# Reshaping a two-helix minibinder for a gene transfer agent protein

The target was a gene transfer agent family protein from Devosiaceae: MANPIKGEVELEAGDQVYTLRLSVNAIVELEDALGIGINQIAGKFSDTANMRLGDWRTMLWAALRDRHPETSMEMAGDVLTEAGVPAVVAALGQAMQLAFPTAKKEPDRPSRARKRAGTG

The starting binder was 64 residues long: PSEEKLEKINKKFSKGMKKIQKEFKKVEEKGDDEASEKEMKEILKKASKLFGEFFKDMAEYLKQ

The predicted pose of the binder on its target:
């Protein structure tokens, strides 16, 4: 079962449900697989003339390896085909947001419970 | 880097993704033909650009 607090996102592909996670290690694996650093990855994604379906597969592959360490590039390609491009883009987008901290993630922020003191 | 910069990066991405997913849904409702395939590829290019901007913004945020 995927846990969003851990940065996990579920992706359905055929009869299977896969767990995606773009951990720091997954991002390093993505860098290694593409042979470029994170800044160059940003440029590659932004330069749509150079982006190929294979680059989306590689990102999916990297995201799969955290919970599915035996994932091959061929298996990632099969998952991409079976899940479909829109679903994979959505799942990778969610995984990307969960991989980086947000200002609103911390549960220790002052809560409305303190305000309930209503002391006005 | 401030919490406000991080929040802006994430909100920009979330808004873009919602738009992308609406576009995917509209193309899927039109059916499967060569025109739909071309539209799907154009939406994928938009998604790629959005992902690239997020990577760039986050890389810059983390470099400080």
């Amino acid at each position: 079962m995927a846990n969003p607090i851990k940065g996990e996102v579920e992706l359905e592909a055929g009869d299977q449900v896969y767990t995606l996670r773009l951990s720091v290690n997954a991002i390093v694996e993505l860098e290694d697989a593409l042979g470029i650093g994170i800044n160059q990855i940003a440029g590659k994604f932004s330069d749509t003339a150079n982006m190929r379906l294979g680059d989306w597969r590689t990102m999916l592959w990297a995201a799969l390896r955290d919970r599915h360490p035996e994932t091959s590039m061929e298996m990632a390609g099969d998952v991409l085909t079976e899940a479909g491009v829109p679903a994979v883009v959505a799942a990778l987008g969610q995984a990307m947001q969960l991989a980086f901290p947000t200002a609103k993630k911390e549960p220790d922020r002052p809560s409305r419970a303190r305000k309930r003191a209503g002391t006005g | 880097p401030s919490e406000e910069k991080l929040e802006k990066i994430n909100k920009k991405f979330s808004k873009g993704m919602k738009k992308i997913q609406k576009e995917f849904k509209k193309v899927e409702e039109k059916g499967d033909d060569e025109a739909s395939e071309k539209e799907m590829k154009e939406i994928l290019k938009k998604a790629s650009k959005l992902f690239g901007e997020f990577f760039k913004d986050m890389a810059e945020y983390l470099k400080q």

The site was largely helical, with a hydrophobic middle formed by the target's Phe45, Trp56, Met59, Val89, Leu92 and Met96. Pro86 lay toward one end, while Ile38, Gln97 and a loop from Phe100 to Lys104 lay toward the other.

All structures and binding effects here were computed predictions, not measurements. In each round, a script made substitutions in the parent sequence, meaning the best design up to that point.

## Round 1

When Gly52 to Arg and Phe54 to Leu were modeled in the binder's second helix, the complex was greatly destabilized. Arg52 hydrogen-bonded to the backbone of target Phe45, but binder Ser48 lost its own bond there. Leu54 kept target Met96 and let go of Phe100. Crowding at position 52 or the missing aromatic ring could have been responsible.

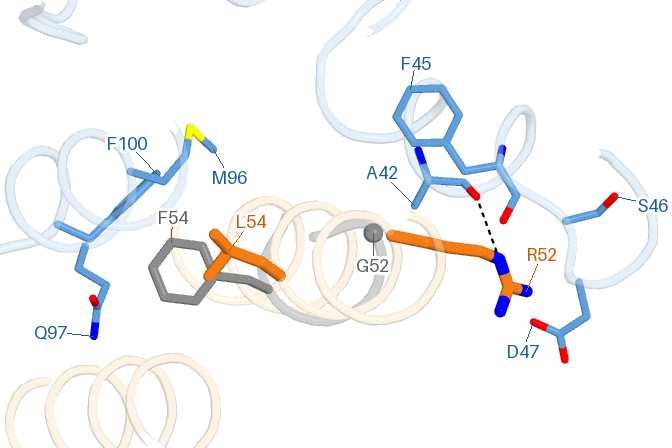
Gly52 to Arg and Phe54 to Leu, with old side chains in gray, new ones in orange, and target residues including Phe45, Met96 and Phe100 in blue. Each close-up shows one of several predicted models, with close polar atoms joined by dashes; the discussion ignores those that don't recur across predictions.

## Round 2

In the variant with Leu6 to Asn and Lys49 to Val, predicted recognition of the target was intact but no better, so the parent sequence stayed. Position 6, early in the first helix, traded packing against target Pro101 and Thr102 for a hydrogen bond to the Pro101 backbone. Val49, like the lysine, only grazed the target.

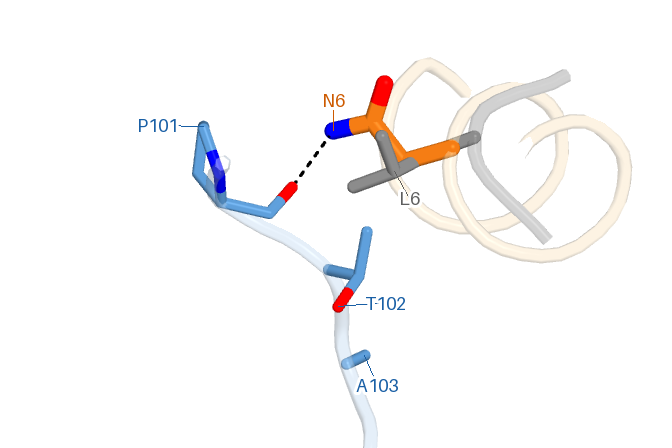
Leu6 to Asn beside target Pro101, Thr102 and Ala103.

## Round 3

The computed verdict on Phe24 to Arg, Ser48 to Asp and Lys63 to Tyr was strongly detrimental. The binder could not be placed reliably, leaving its new contacts unknown. Phe24 had rested on target Pro86 and Val89, and Ser48 on target Phe45 and Trp56, while Lys63 was peripheral. Charges probably suited those two nonpolar patches poorly.

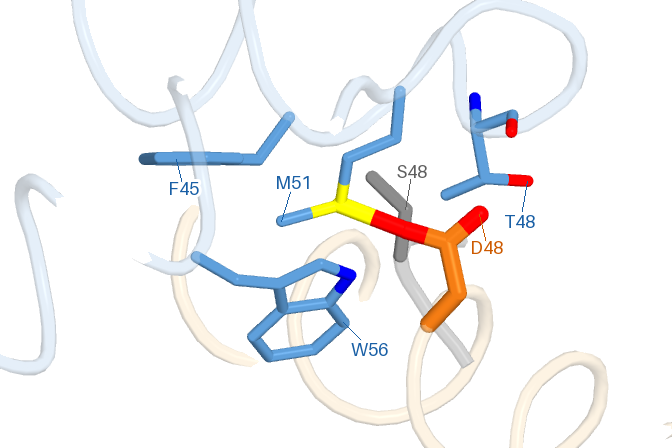
Ser48 to Asp with target Phe45, Thr48, Met51 and Trp56.

## Round 4

When Leu62 to Phe was modeled, the complex was essentially unaffected. Near the end of the second helix, the ring kept leucine's contact with target Phe100 and also reached Pro101. The extra contact brought no clear benefit, and the substitution was not kept.

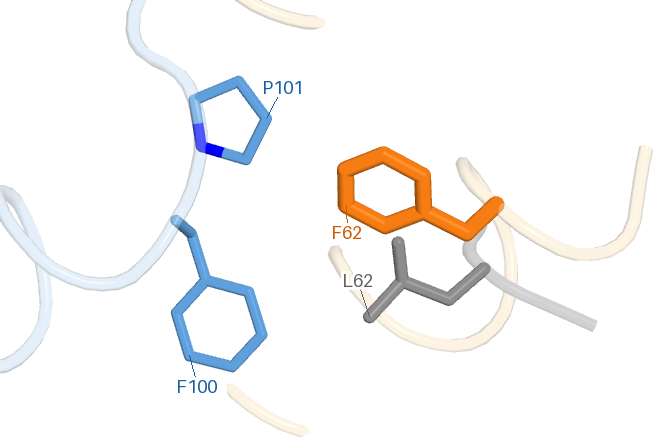
Leu62 to Phe next to target Phe100 and Pro101.

## Round 5

With Met17 to Gln and Phe55 to Asp, predicted recognition was far poorer, and no dependable binding arrangement emerged. Met17 had touched target Val89, and Phe55 had nestled among target Ile38, Ile41, Ala42, Met59 and Met96. Burying a carboxylate among such oily neighbors is costly, which made Asp55 a likely cause, though Gln17 may have contributed.

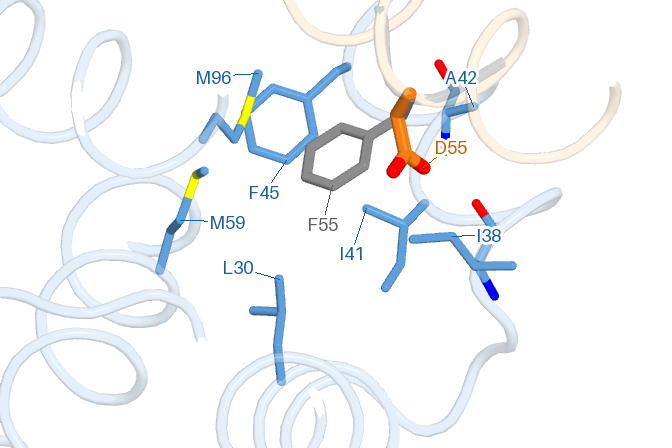
Phe55 to Asp, overlaid on the earlier design's pose, among target Ile38, Ile41, Met59 and Met96.

## Round 6

Phe24 to Ala, on its own, was predicted to be strongly detrimental. The ring had extended from the first helix to target Pro86 and Val89, whereas alanine made no lasting contact. Binder Leu44 and Ala47 also came away from target Trp56, and binder Asn10 lost its hydrogen bond to target Gln97. Phe24 therefore seemed to help seat the whole binder.

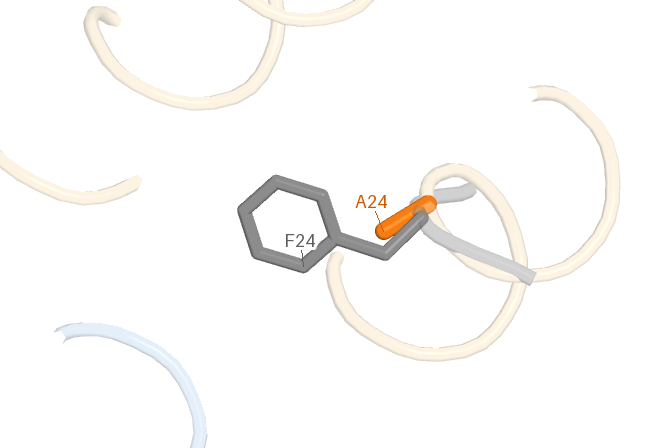
Phe24 to Ala, with the old binder overlaid on the new pose and no target residue near enough to draw.

## Round 7

Modeling Leu6 to Ser, Asn10 to Asp and Gly52 to Glu gave a destabilized complex. Ser6 hydrogen-bonded to the backbone of target Thr102, Asp10 kept a backbone bond to target Gln97, and Glu52 bonded to target Ser46. However, packing was lost at target Met96 and Pro86, as was the bond from binder Ser48 to target Phe45. As in round 1, a long side chain at position 52 may have disturbed the fit.

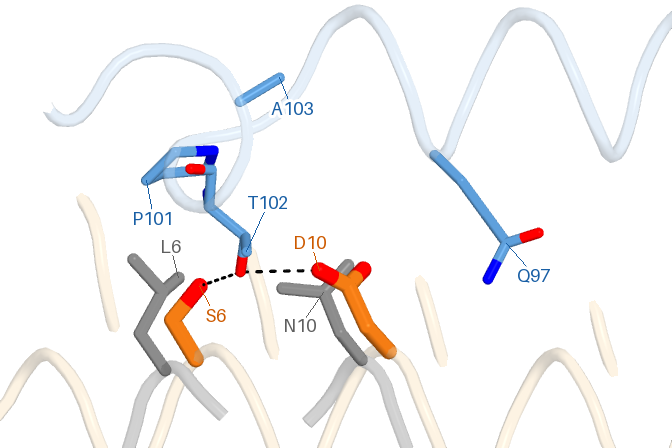
Asn10 to Asp and Leu6 to Ser near target Gln97, Pro101 and Thr102.

## Round 8

In the variant with Glu3 to Met and Glu28 to Arg, recognition was predicted to be about the same. At opposite ends of the first helix, Met3 settled against target Ala103, while Arg28 had less contact with target Pro86 than the glutamate had. These edges appeared tolerant, and neither substitution was carried forward.

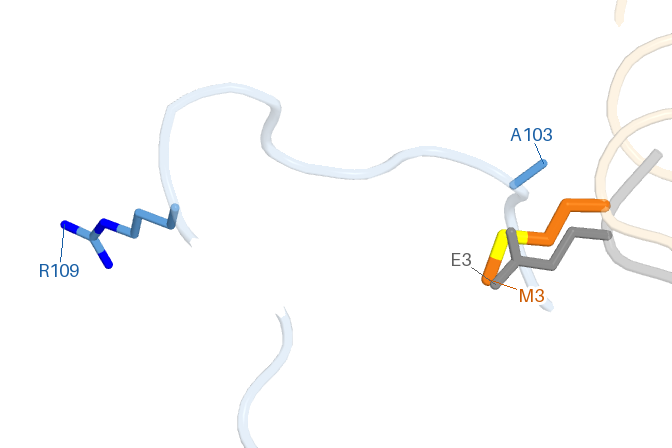
Glu3 to Met with target Ala103 and Arg109.

## Round 9

The computed verdict on Glu3 to Gln, Glu7 to Met and Ser48 to Ala was inconsequential, leaving the parent sequence in place. Gln3 stayed on the fringe, and Met7 reached target Ala103. Ala48 gave up serine's hydrogen bond to target Phe45 but lay against target Met51 and Trp56. That bond thus looked dispensable, and its loss alone was unlikely to explain rounds 1 and 7.

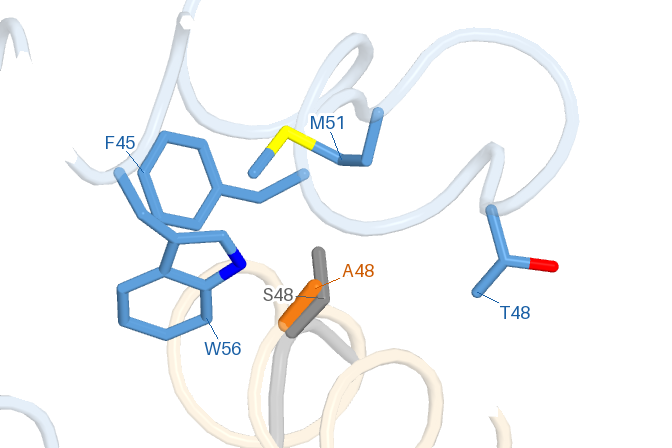
Ser48 to Ala among target Phe45, Thr48, Met51 and Trp56.

## Round 10

When Lys49 to Arg was modeled, the stability of the complex hardly changed. Arginine preserved the positive charge and leaned on target Thr48, which lysine had only brushed. This contact at the rim apparently added little, and lysine stayed.

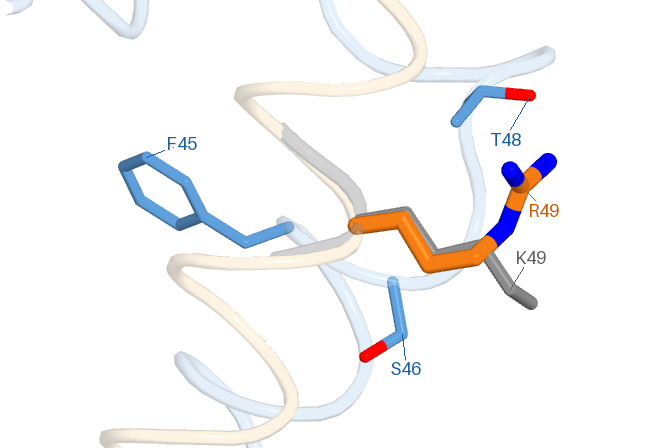
Lys49 to Arg beside target Phe45, Ser46 and Thr48.

## Round 11

With Glu53 to Ser and Lys63 to Thr, predicted recognition was intact, without improvement. Position 53 remained only loosely associated with target Ser46, and position 63 lost a faint contact with target Asn39. Neither original side chain seemed to contribute much, and the parent sequence was retained.

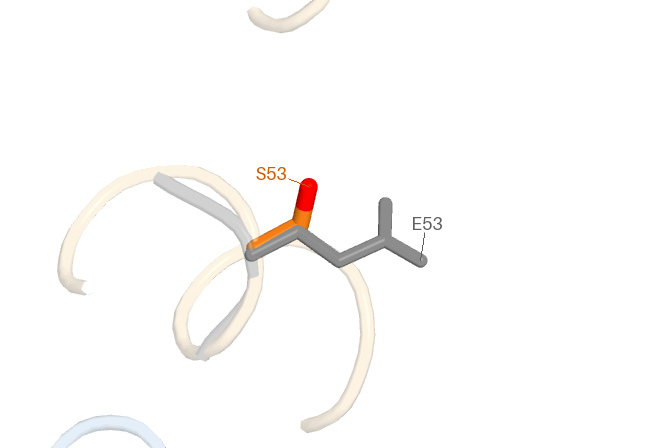
Glu53 to Ser, with no target residue close enough to show.

## Round 12

Ala47 to Ile, Lys49 to Gln and Phe51 to Gln were together predicted to be strongly detrimental. No trustworthy bound structure was obtained. Phe51 had occupied the center of the site, against target residues including Trp56, Met59, Leu92 and Met96, with binder Ala47 also beside Trp56. A polar amide probably made a poor replacement for the ring, and isoleucine may have added crowding.

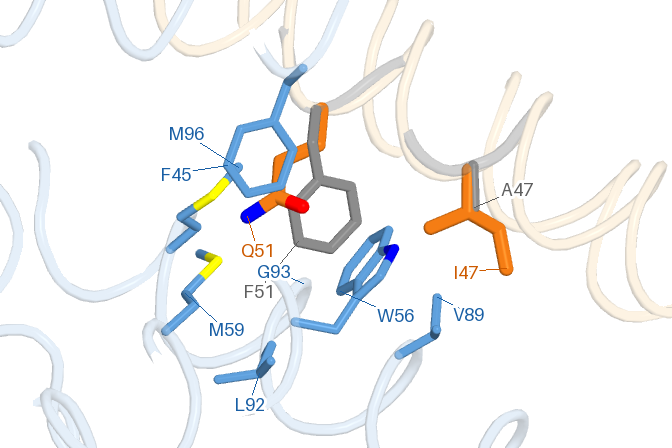
Phe51 to Gln and Ala47 to Ile, overlaid on the earlier design's pose, with target Trp56, Met59, Leu92 and Met96.

## Round 13

When Asn10 to Gln, Phe55 to Leu and Tyr61 to Trp were modeled, the complex was stabilized, and all three entered the parent sequence. The longer Gln10 kept its backbone hydrogen bond to target Gln97 and added side-chain bonds to that residue and the backbone of target Pro101. Leu55 held on to target Ile38, Ala42 and Met96, exchanging Ile41 and Met59 for Phe100. Trp61 reached target Pro101, where tyrosine had lacked a consistent partner. Any of these could have supplied the gain.

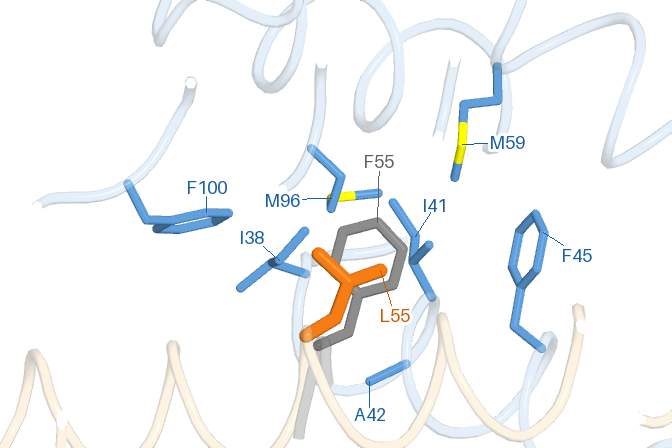
Phe55 to Leu among target Ile38, Ala42, Met96 and Phe100.

## Round 14

In the variant with Gly52 to Gln and Ala59 to Ser, predicted recognition was poorer than for the new parent sequence. The binder shifted, taking Gln52 to target Ile36 and Ala49, and position 59 from target Asn39 toward Glu31. Binder Lys45 and Ser48 lost their holds on target Thr48 and Phe45, respectively. This again suggested that position 52 had little room.

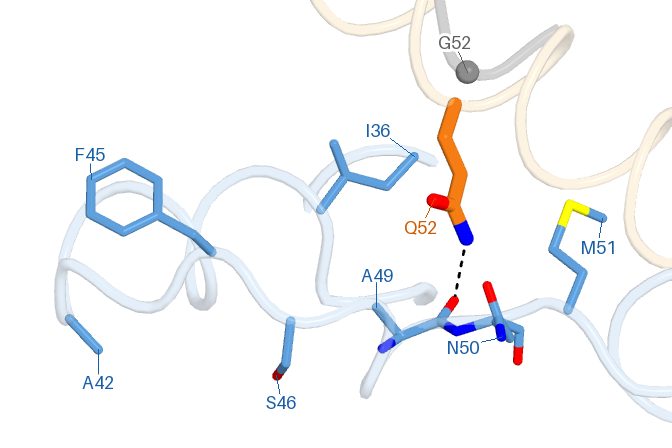
Gly52 to Gln with target Ile36, Phe45, Ser46 and Ala49.

## Round 15

The computed verdict on Ala59 to Ile was beneficial, and it joined the parent sequence. Alanine, late in the second helix, had scarcely reached target Asn39, whereas isoleucine fitted against both Ile38 and Asn39. As the only substitution, it could be credited with the gain, probably because its larger hydrophobic side chain covered surface that alanine had left open.

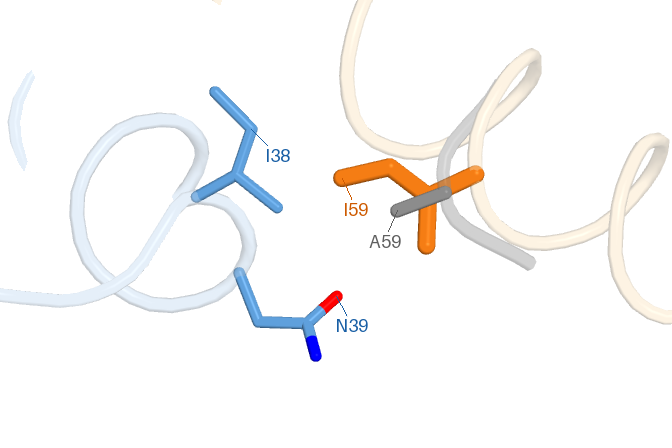
Ala59 to Ile beside target Ile38 and Asn39.

## Round 16

Modeling Leu6 to Gly and Glu53 to Asp gave a stabilized complex, and both were kept. Gly6 surrendered most of leucine's contact with the target loop. The shorter Asp53 hydrogen-bonded through both side chain and backbone to target Ser46, which glutamate had only skimmed, and binder Gly52 bonded there too. Binder Gln10 switched from the backbone of target Pro101 to that of Phe100. The Ser46 bonds may have driven the gain, while the contacts gave no clear reason for glycine to help.

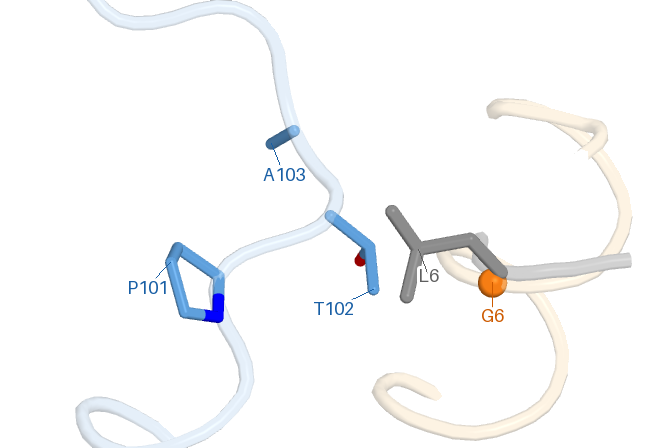
Leu6 to Gly near target Pro101, Thr102 and Ala103.

## Round 17

With Ala47 to Leu and Phe51 to Met, predicted recognition was far poorer. Position 47 moved from target Trp56 to Val89, which binder positions 17 and 51 both ceased to touch. The new methionine still reached most of the ring's former partners, so contacts explained the large drop only in part. A flexible chain may have filled the center less well, or leucine may have been too bulky.

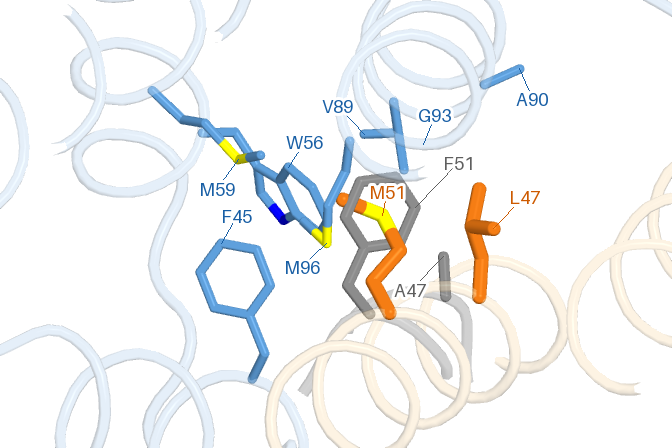
Phe51 to Met and Ala47 to Leu among target Phe45, Trp56, Val89 and Met96.

## The final design and what the target wants

The best design came from round 16 and was predicted to bind far better than the start. It carried Leu6 to Gly, Asn10 to Gln, Glu53 to Asp, Phe55 to Leu, Ala59 to Ile and Tyr61 to Trp.

Its sequence was: PSEEKGEKIQKKFSKGMKKIQKEFKKVEEKGDDEASEKEMKEILKKASKLFGDFLKDMIEWLKQ

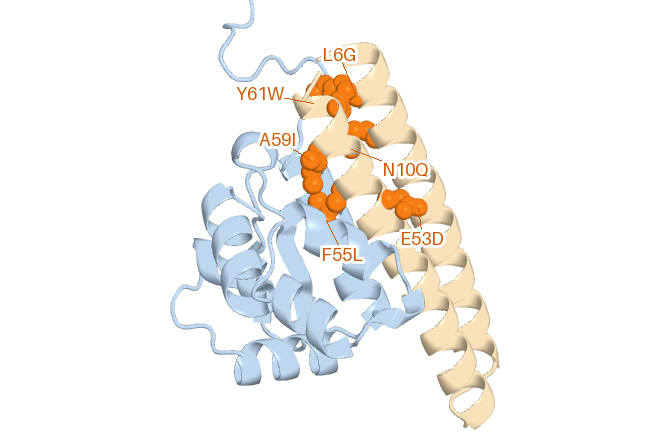
The final complex, with the target in pale blue, the binder in pale orange and side chains that differ from the start as orange spheres.

The predictions favored a hydrophobic binder face built around Phe24, over target Pro86 and Val89, and Phe51, among target Trp56, Met59, Leu92 and Met96. The evidence was firmer for Phe24, since Phe51 was never changed alone. Leu55 and Ile59 extended that face across target Ile38. Where the second helix ran close to the target, small residues were preferred: alanine at 47, serine or alanine at 48, and glycine at 52, all inferred from combined substitutions.

Around this core, the favored designs offered hydrogen bonds, from Gln10 to target Gln97 and the adjoining loop, and from Asp53 to target Ser46. Binder positions 3, 7, 28, 49, 62 and 63 accepted some change without clear gain. The predictions argued against shrinking Phe24, placing charged or polar groups at 24, 51 or 55, and adding bulk at 47 or 52.